Side-chain requirements of a minibinder for LolA

The site on LolA, the outer membrane lipoprotein carrier protein of Pseudomonadota, mixes aromatic and aliphatic side chains with charged and polar ones. A binder must cover the oily groups without stranding the charges and hydrogen-bonding groups beside them.

Target sequence: MKKYFSLIIFFFQIIPADASIKIDVINKLKKTENISFNFIQKINEKTEKGSCTILYPKKIFCEYFDKKGKILVSNGKSLVIKIKNTGAYYFYPLERTPLNLVLDKEFLISKIEQLDASQEDKNIIRFQIIENNQKINIFFDKKTKNLNGWEITDIYQNKNLTTISNILENQILNEKLFLLPKRTD

Starting 66-residue minibinder: DEELKKMEKQIKELLKKNGYDLEEVLSEIFDNPDGSIDFSNLSSQESYAVLIFLMTYTSYLDELEE

The predicted pose of the binder on its target:
Amino acid sequence: MKKYFSLIIFFFQIIPADASIKIDVINKLKKTENISFNFIQKINEKTEKGSCTILYPKKIFCEYFDKKGKILVSNGKSLVIKIKNTGAYYFYPLERTPLNLVLDKEFLISKIEQLDASQEDKNIIRFQIIENNQKINIFFDKKTKNLNGWEITDIYQNKNLTTISNILENQILNEKLFLLPKRTD
Amino acid sequence: DEELKKMEKQIKELLKKNGYDLEEVLSEIFDNPDGSIDFSNLSSQESYAVLIFLMTYTSYLDELEE
């Protein structure tokens, strides 16, 4: 008669903050067709600066702010790095680099759905992706949900950290930006 | 730069193990206007380590002119 629980406790299911942020990041990525930004790239102790434009999927144009005129370009299949002053030029299939994954918005979304965010610092969240025995960290701004950068670690534990700022999204682009530079142009 | 010398030794050994020669790789990248290198003998991890070395090497050459 009086042995039943008359108090029904409604547990408010508080969605963890990282789950809410994750949903917002995914939605932001889905809406992003292109992104232009300034970057700081650090490889161990060396720092380089420049600007990039990404056209998803897998197209990127970067211009380094250096005296040598270094550019990095992908047309979605190949990656070229050219140093205009010295004529140094190297060509990679994009799919043989971790950048292939970073520039693949659908891949990022699918992995982020399966992952928990980590707090990198007060304002930055991180998703760690391990693919083909390569460790890729992808960073997002907690407030804006924008891409904040990525870090790729090689087999010798060298870290290539790219941090981005001054973001413009979904601009009208000159798609000729993504034509591969020729060695001799 | 001690860091670049360490990386160079590692990459030289990695390339040799896979049938490449570092001096030929550098010559092909810097001196051959039509050159490209087929790194198909390397794994993706090895290919990326070579790419990181090449990026560091070119940055070092940039500093030498200053």

All structures and effects described here were predicted by a model and were not tested experimentally. Each variant was compared with its parent, the best design up to that point, and its mutations were discarded unless stated otherwise.

1. M7F replaced a methionine in the binder's first helix that grazed target N44 and N158. The variant was predicted to associate less readily than the parent. It could not be placed reliably on the target, perhaps because a rigid ring fitted poorly where a flexible chain had lain.

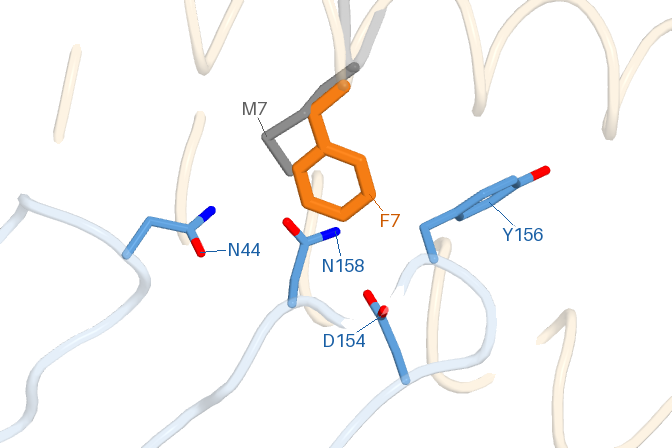
M7F near target N44, D154, Y156 and N158, with the old side chain gray, the new one orange and target residues blue. Dashes in these pictures mark polar contacts in a single prediction; the text goes by what most predictions agree on, which may be fewer bonds.

2. F30A removed a ring in the second helix that rested against target A88. In the model, this appeared to leave the binder worse at binding. No dependable binding mode emerged, and a methyl group was probably too small to replace the ring's nonpolar surface.

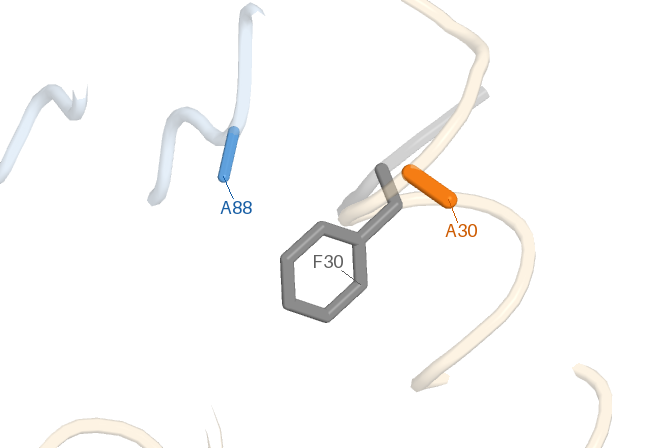
F30A near target A88, with the variant superimposed on the parent's pose.

3. L54V shortened a third-helix side chain lying against target Y90. Relative to the parent, it gave an equivalent binder by prediction. Valine still reached Y90, suggesting that either aliphatic residue sufficed.

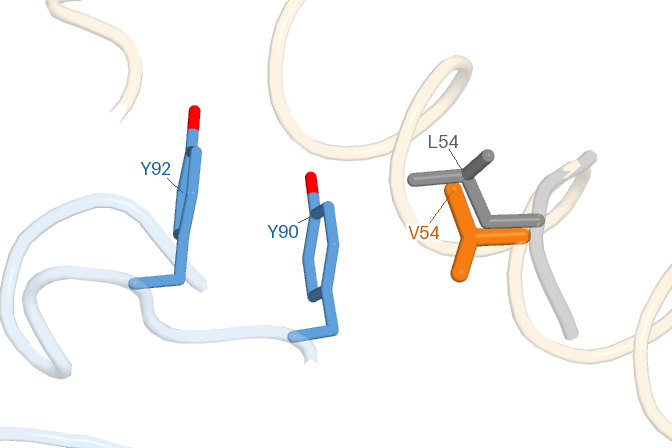
L54V near target Y90 and Y92.

4. E65S removed a glutamate near the binder's C-terminus that formed a salt bridge with target K68. The mutation was predicted to be neutral for binding. Serine made no lasting contact, so the ion pair probably contributed little, as is common where water competes for the charges.

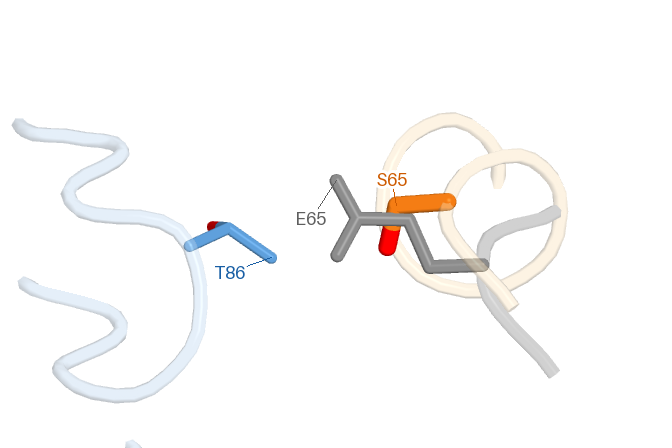
E65S near target T86, with the parent superimposed on the variant's pose.

5. D34P and D62N removed a loop aspartate that brushed target R183 and a third-helix aspartate that lay against target K68. Predicted affinity climbed, and this variant became the parent. Both new residues kept those contacts, while binder Y60 reached target K46. Proline may have stiffened the loop, or less negative charge may have helped, but this variant could not separate the mutations.

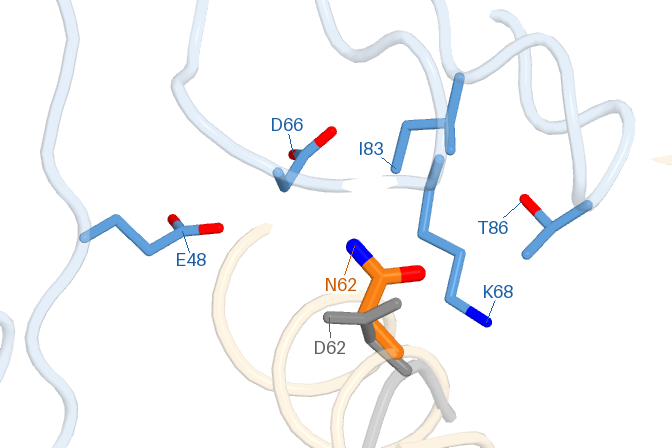
D62N near target E48, D66, K68, I83 and T86.

6. L51M altered a third-helix leucine in contact with target Y92. The variant was predicted to associate far more readily than the parent and replaced it. Methionine touched both Y92 and T97 of the target, and binder G35 gained a backbone hydrogen bond with target Y89. The longer, unbranched chain probably fitted this largely nonpolar patch better, letting the neighboring loop settle against the target's strand.

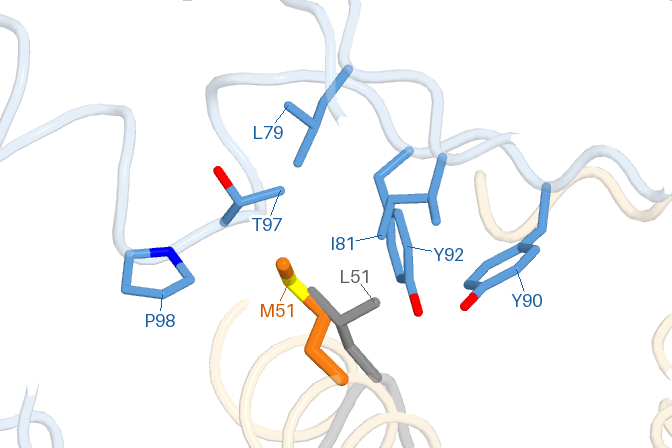
L51M among target L79, I81, Y90, Y92, T97 and P98.

7. F39E and M55L were combined. Loop residue F39 had lain against target Y90 and Y92 and made a backbone hydrogen bond with target F91, while M55, in the third helix, had touched target I43. In the model, the pair left the binder far worse at binding. L55 kept I43 and added target I81 and K70, but E39 only skimmed target R96. Exchanging an aromatic ring for a charge was the likelier cause, although neither mutation was tested alone.

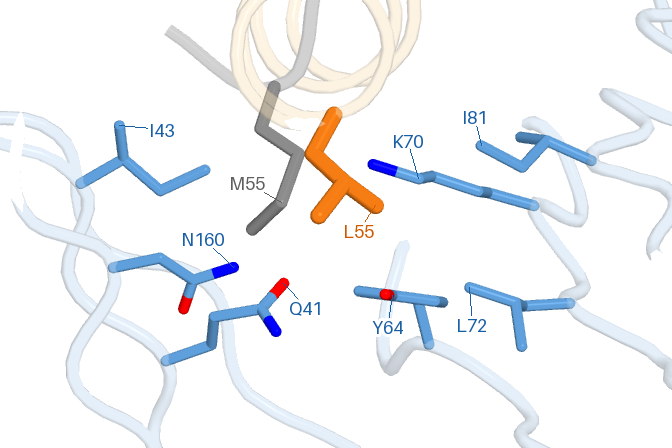
M55L among target Q41, I43, Y64, K70, L72, I81 and N160.

8. L42E and S43D placed acids just before the third helix, where the L42 backbone had hydrogen-bonded to target R96 and S43 had lightly touched it. Relative to the parent, they made a much poorer binder by prediction. No reliable complex was obtained. Despite the nearby arginine, adjacent negative charges or loss of the leucine may have disturbed the loop.

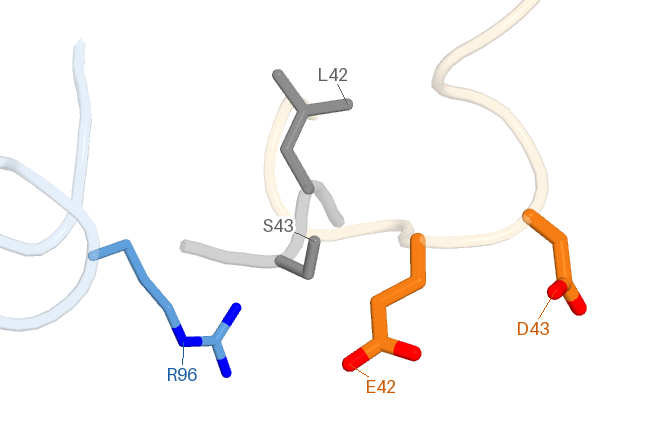
L42E and S43D near target R96, with the variant superimposed on the parent's pose.

9. G35S and S36E changed the entry to the binder's short strand, where G35 paired with the backbone of target Y89 and S36 touched that residue. The combination was predicted to be detrimental. E36 kept Y89 and gained a salt bridge with target R183, but S35 lost the backbone pairing. The turn may have needed a conformation that glycine adopts most easily.

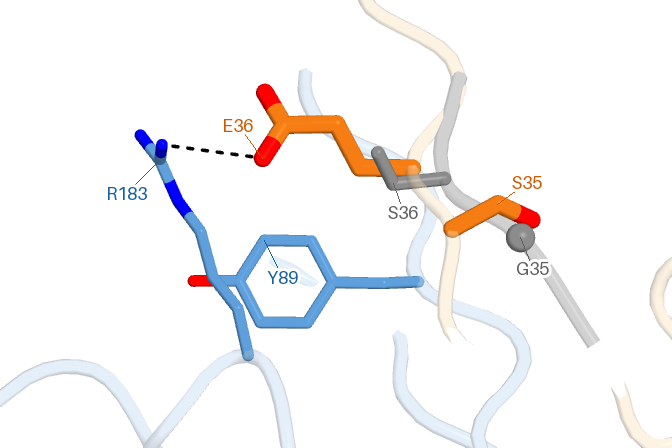
G35S and S36E near target Y89 and R183.

10. Q45L and T56W enlarged the third helix's nonpolar surface. Q45 had hydrogen-bonded to the backbone of target N132 and contacted target Q134 and I155, while T56 had grazed target I43 and K46. Predicted affinity slipped. The binder adopted a different pose, with L45 against target Y64, K70 and I81, and W56 against target Y92, P93 and R96. The added hydrophobic groups may have favored this rival arrangement.

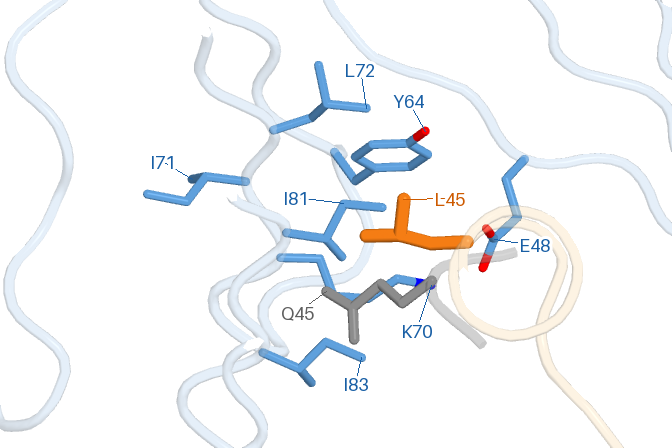
Q45L near target Y64, K70 and I81, with the parent superimposed on the variant's pose.

11. I37H replaced a strand isoleucine whose backbone hydrogen-bonded to target Y89 and F91. The variant was predicted to associate far less readily than the parent. Its position on the target was uncertain. Although the original bonds used the main chain, the β-branched, nonpolar isoleucine probably helped hold it in the extended shape they required.

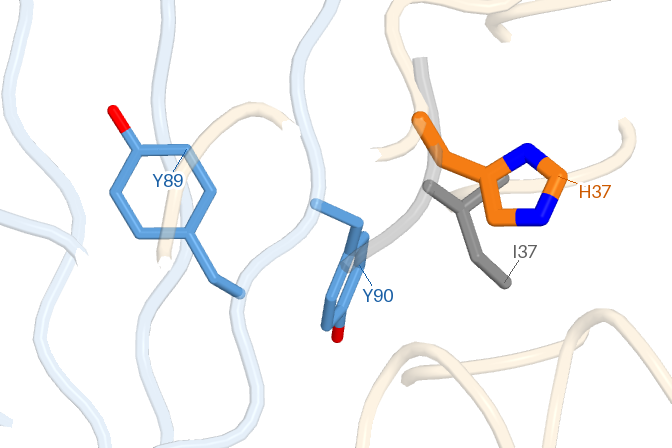
I37H near target Y89 and Y90, with the variant superimposed on the parent's pose.

12. L42A trimmed the loop leucine whose backbone bonded to target R96, and E65K reversed the charge paired with target K68. In the model, they left the binder much worse at binding. No trustworthy pose was found. Because E65S had been tolerated, loss of leucine bulk or new repulsion between lysines seemed likelier causes than loss of the salt bridge.

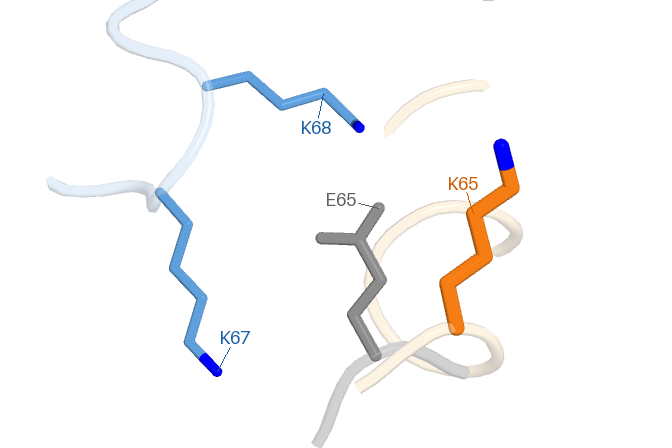
E65K near target K67 and K68, with the variant superimposed on the parent's pose.

13. N62D restored the original aspartate where asparagine lightly touched target E48, D66 and K68. Relative to the parent, it gave an equivalent binder by prediction. D62 sat near the like charge of target D66 without evident cost, and binder S44 gained a backbone hydrogen bond to target Q134. This suggested that D34P had supplied the gain in variant 5, although the background now included L51M.

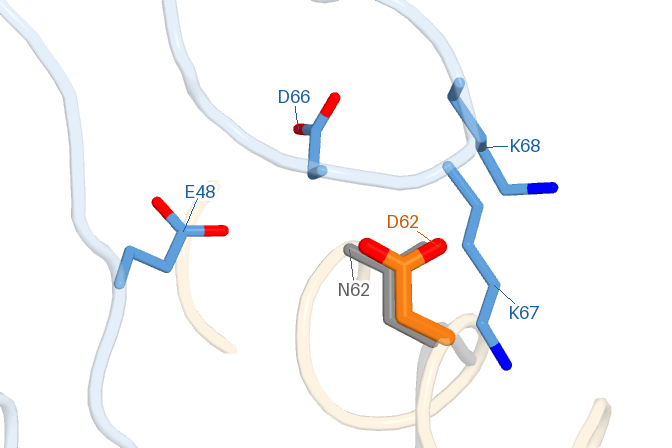
N62D near target E48, D66, K67 and K68.

14. M7T shortened the first-helix methionine, which in this parent lay against target N158. The mutation was predicted to be detrimental. Threonine scarcely reached N158, and binder P34 lost target T86 and A88. Together with M7F, this suggested that the position suited a long, flexible side chain.

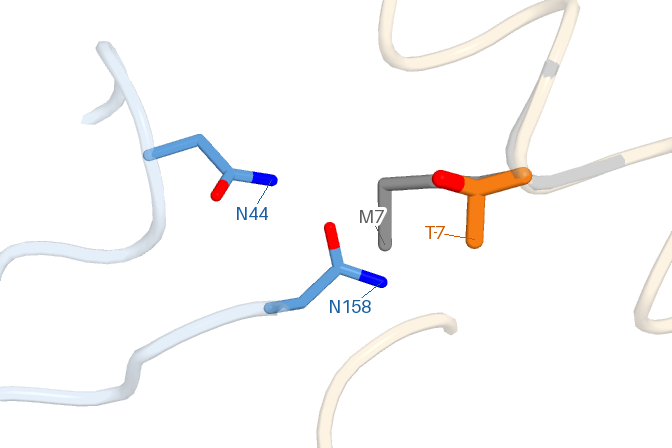
M7T near target N44 and N158.

15. M7I and N62H replaced the methionine against target N158 and the asparagine grazing target E48, D66 and K68. Predicted affinity fell steeply. I7 retained N158, H62 found no stable partner, and binder P34 lost target T86, G87 and A88. Branching at position 7 or bulk at 62 may have shifted the binder, but their effects were not separated.

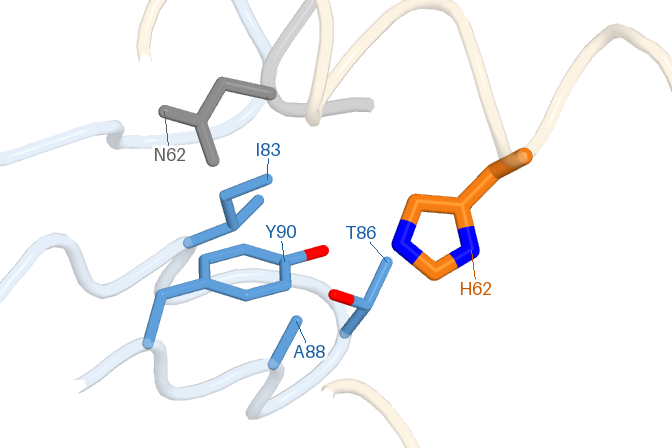
N62H near target I83, T86, A88 and Y90, with the parent superimposed on the variant's pose.

16. I37D put an acid at the strand position paired with target Y89 and F91. The variant was predicted to associate far less readily than the parent. The binder shifted, and D37 made no persistent target contact. Aspartate is polar and a poor strand former, which probably undermined the pairing.

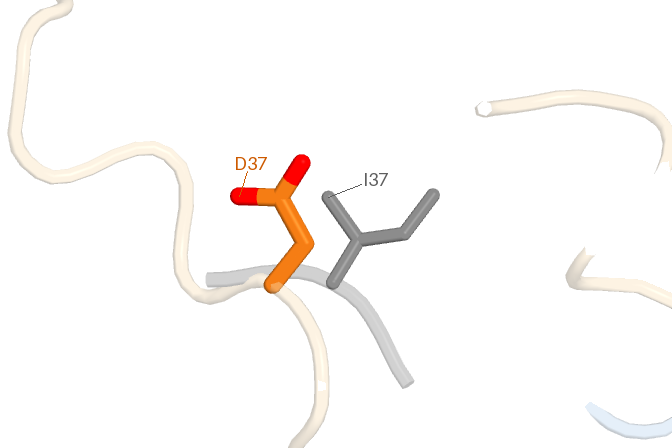
I37D, with the parent superimposed on the variant's pose and no target residue close enough to be drawn.

17. I37Q altered the same strand residue, and Y48N removed a third-helix ring nestled against target T97, P98, Q134 and I152. In the model, they left the binder far worse at binding. Q37 lost the backbone pairing and only brushed target P93. N48 kept P98 and hydrogen-bonded to Q134, but lost T97 and I152. Given the other polar replacements of I37, that mutation alone might have explained the decline, leaving the cost of Y48N unknown.

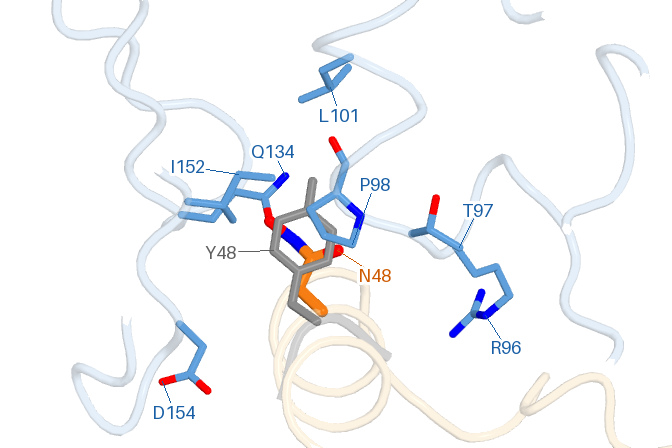
Y48N among target R96, T97, P98, L101, Q134, I152 and D154.

18. T58S removed a methyl group from a third-helix residue that skimmed target E48 and K70. Relative to the parent, it made a better binder by prediction and was retained. Serine made the same light contacts. Binder S44 gained a backbone hydrogen bond to target Q134, but that had also occurred in the neutral N62D variant, so the contacts did not explain the gain.

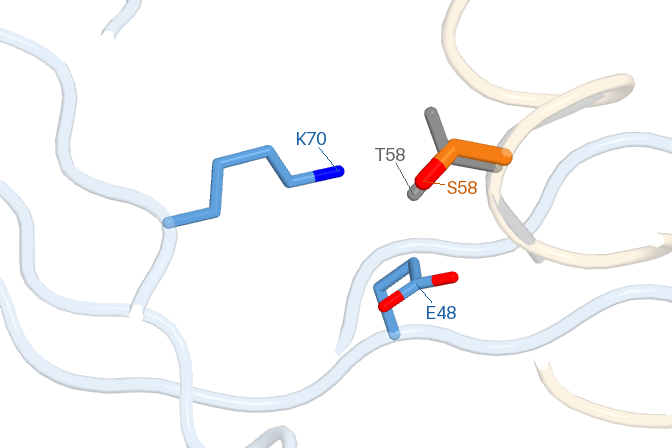
T58S near target E48 and K70.

The best design carried D34P, L51M, T58S and D62N. It had a confidently modelled interface and was predicted to bind far better than the starting design.

Final sequence: DEELKKMEKQIKELLKKNGYDLEEVLSEIFDNPPGSIDFSNLSSQESYAVMIFLMTYSSYLNELEE

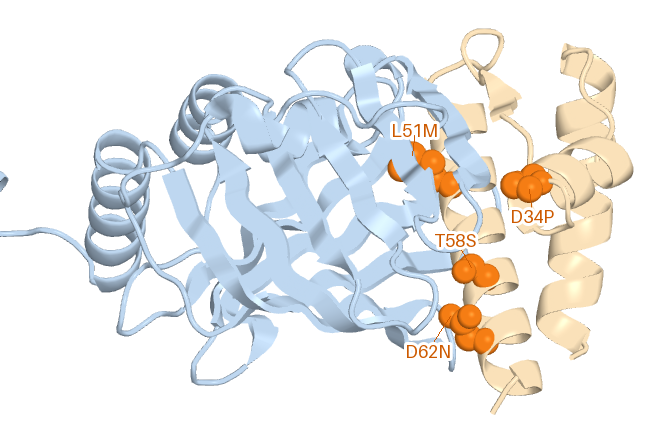
The final complex, with the target pale blue, the binder pale orange and the side chains that differ from the start shown as orange spheres.

Overall, the predictions favored a binder that paired its backbone with target Y89 and F91 and covered the neighboring nonpolar surface. At binder position 51, methionine against target L79, Y92 and T97 gave the largest predicted gain. Isoleucine at 37, methionine at 7 and phenylalanine at 30 were each preferred to their replacements, and serine was preferred to threonine at 58. Less direct evidence supported P34 and G35 before the strand, aromatic residues at 39 and 48, and leucine at 42. Position 54 accepted leucine or valine, 62 accepted asparagine or aspartate, and 65 did not need its salt bridge. The predictions argued against polar residues at 37, acids in the loop from 39 to 43, and added hydrophobic bulk at 45 and 56 together.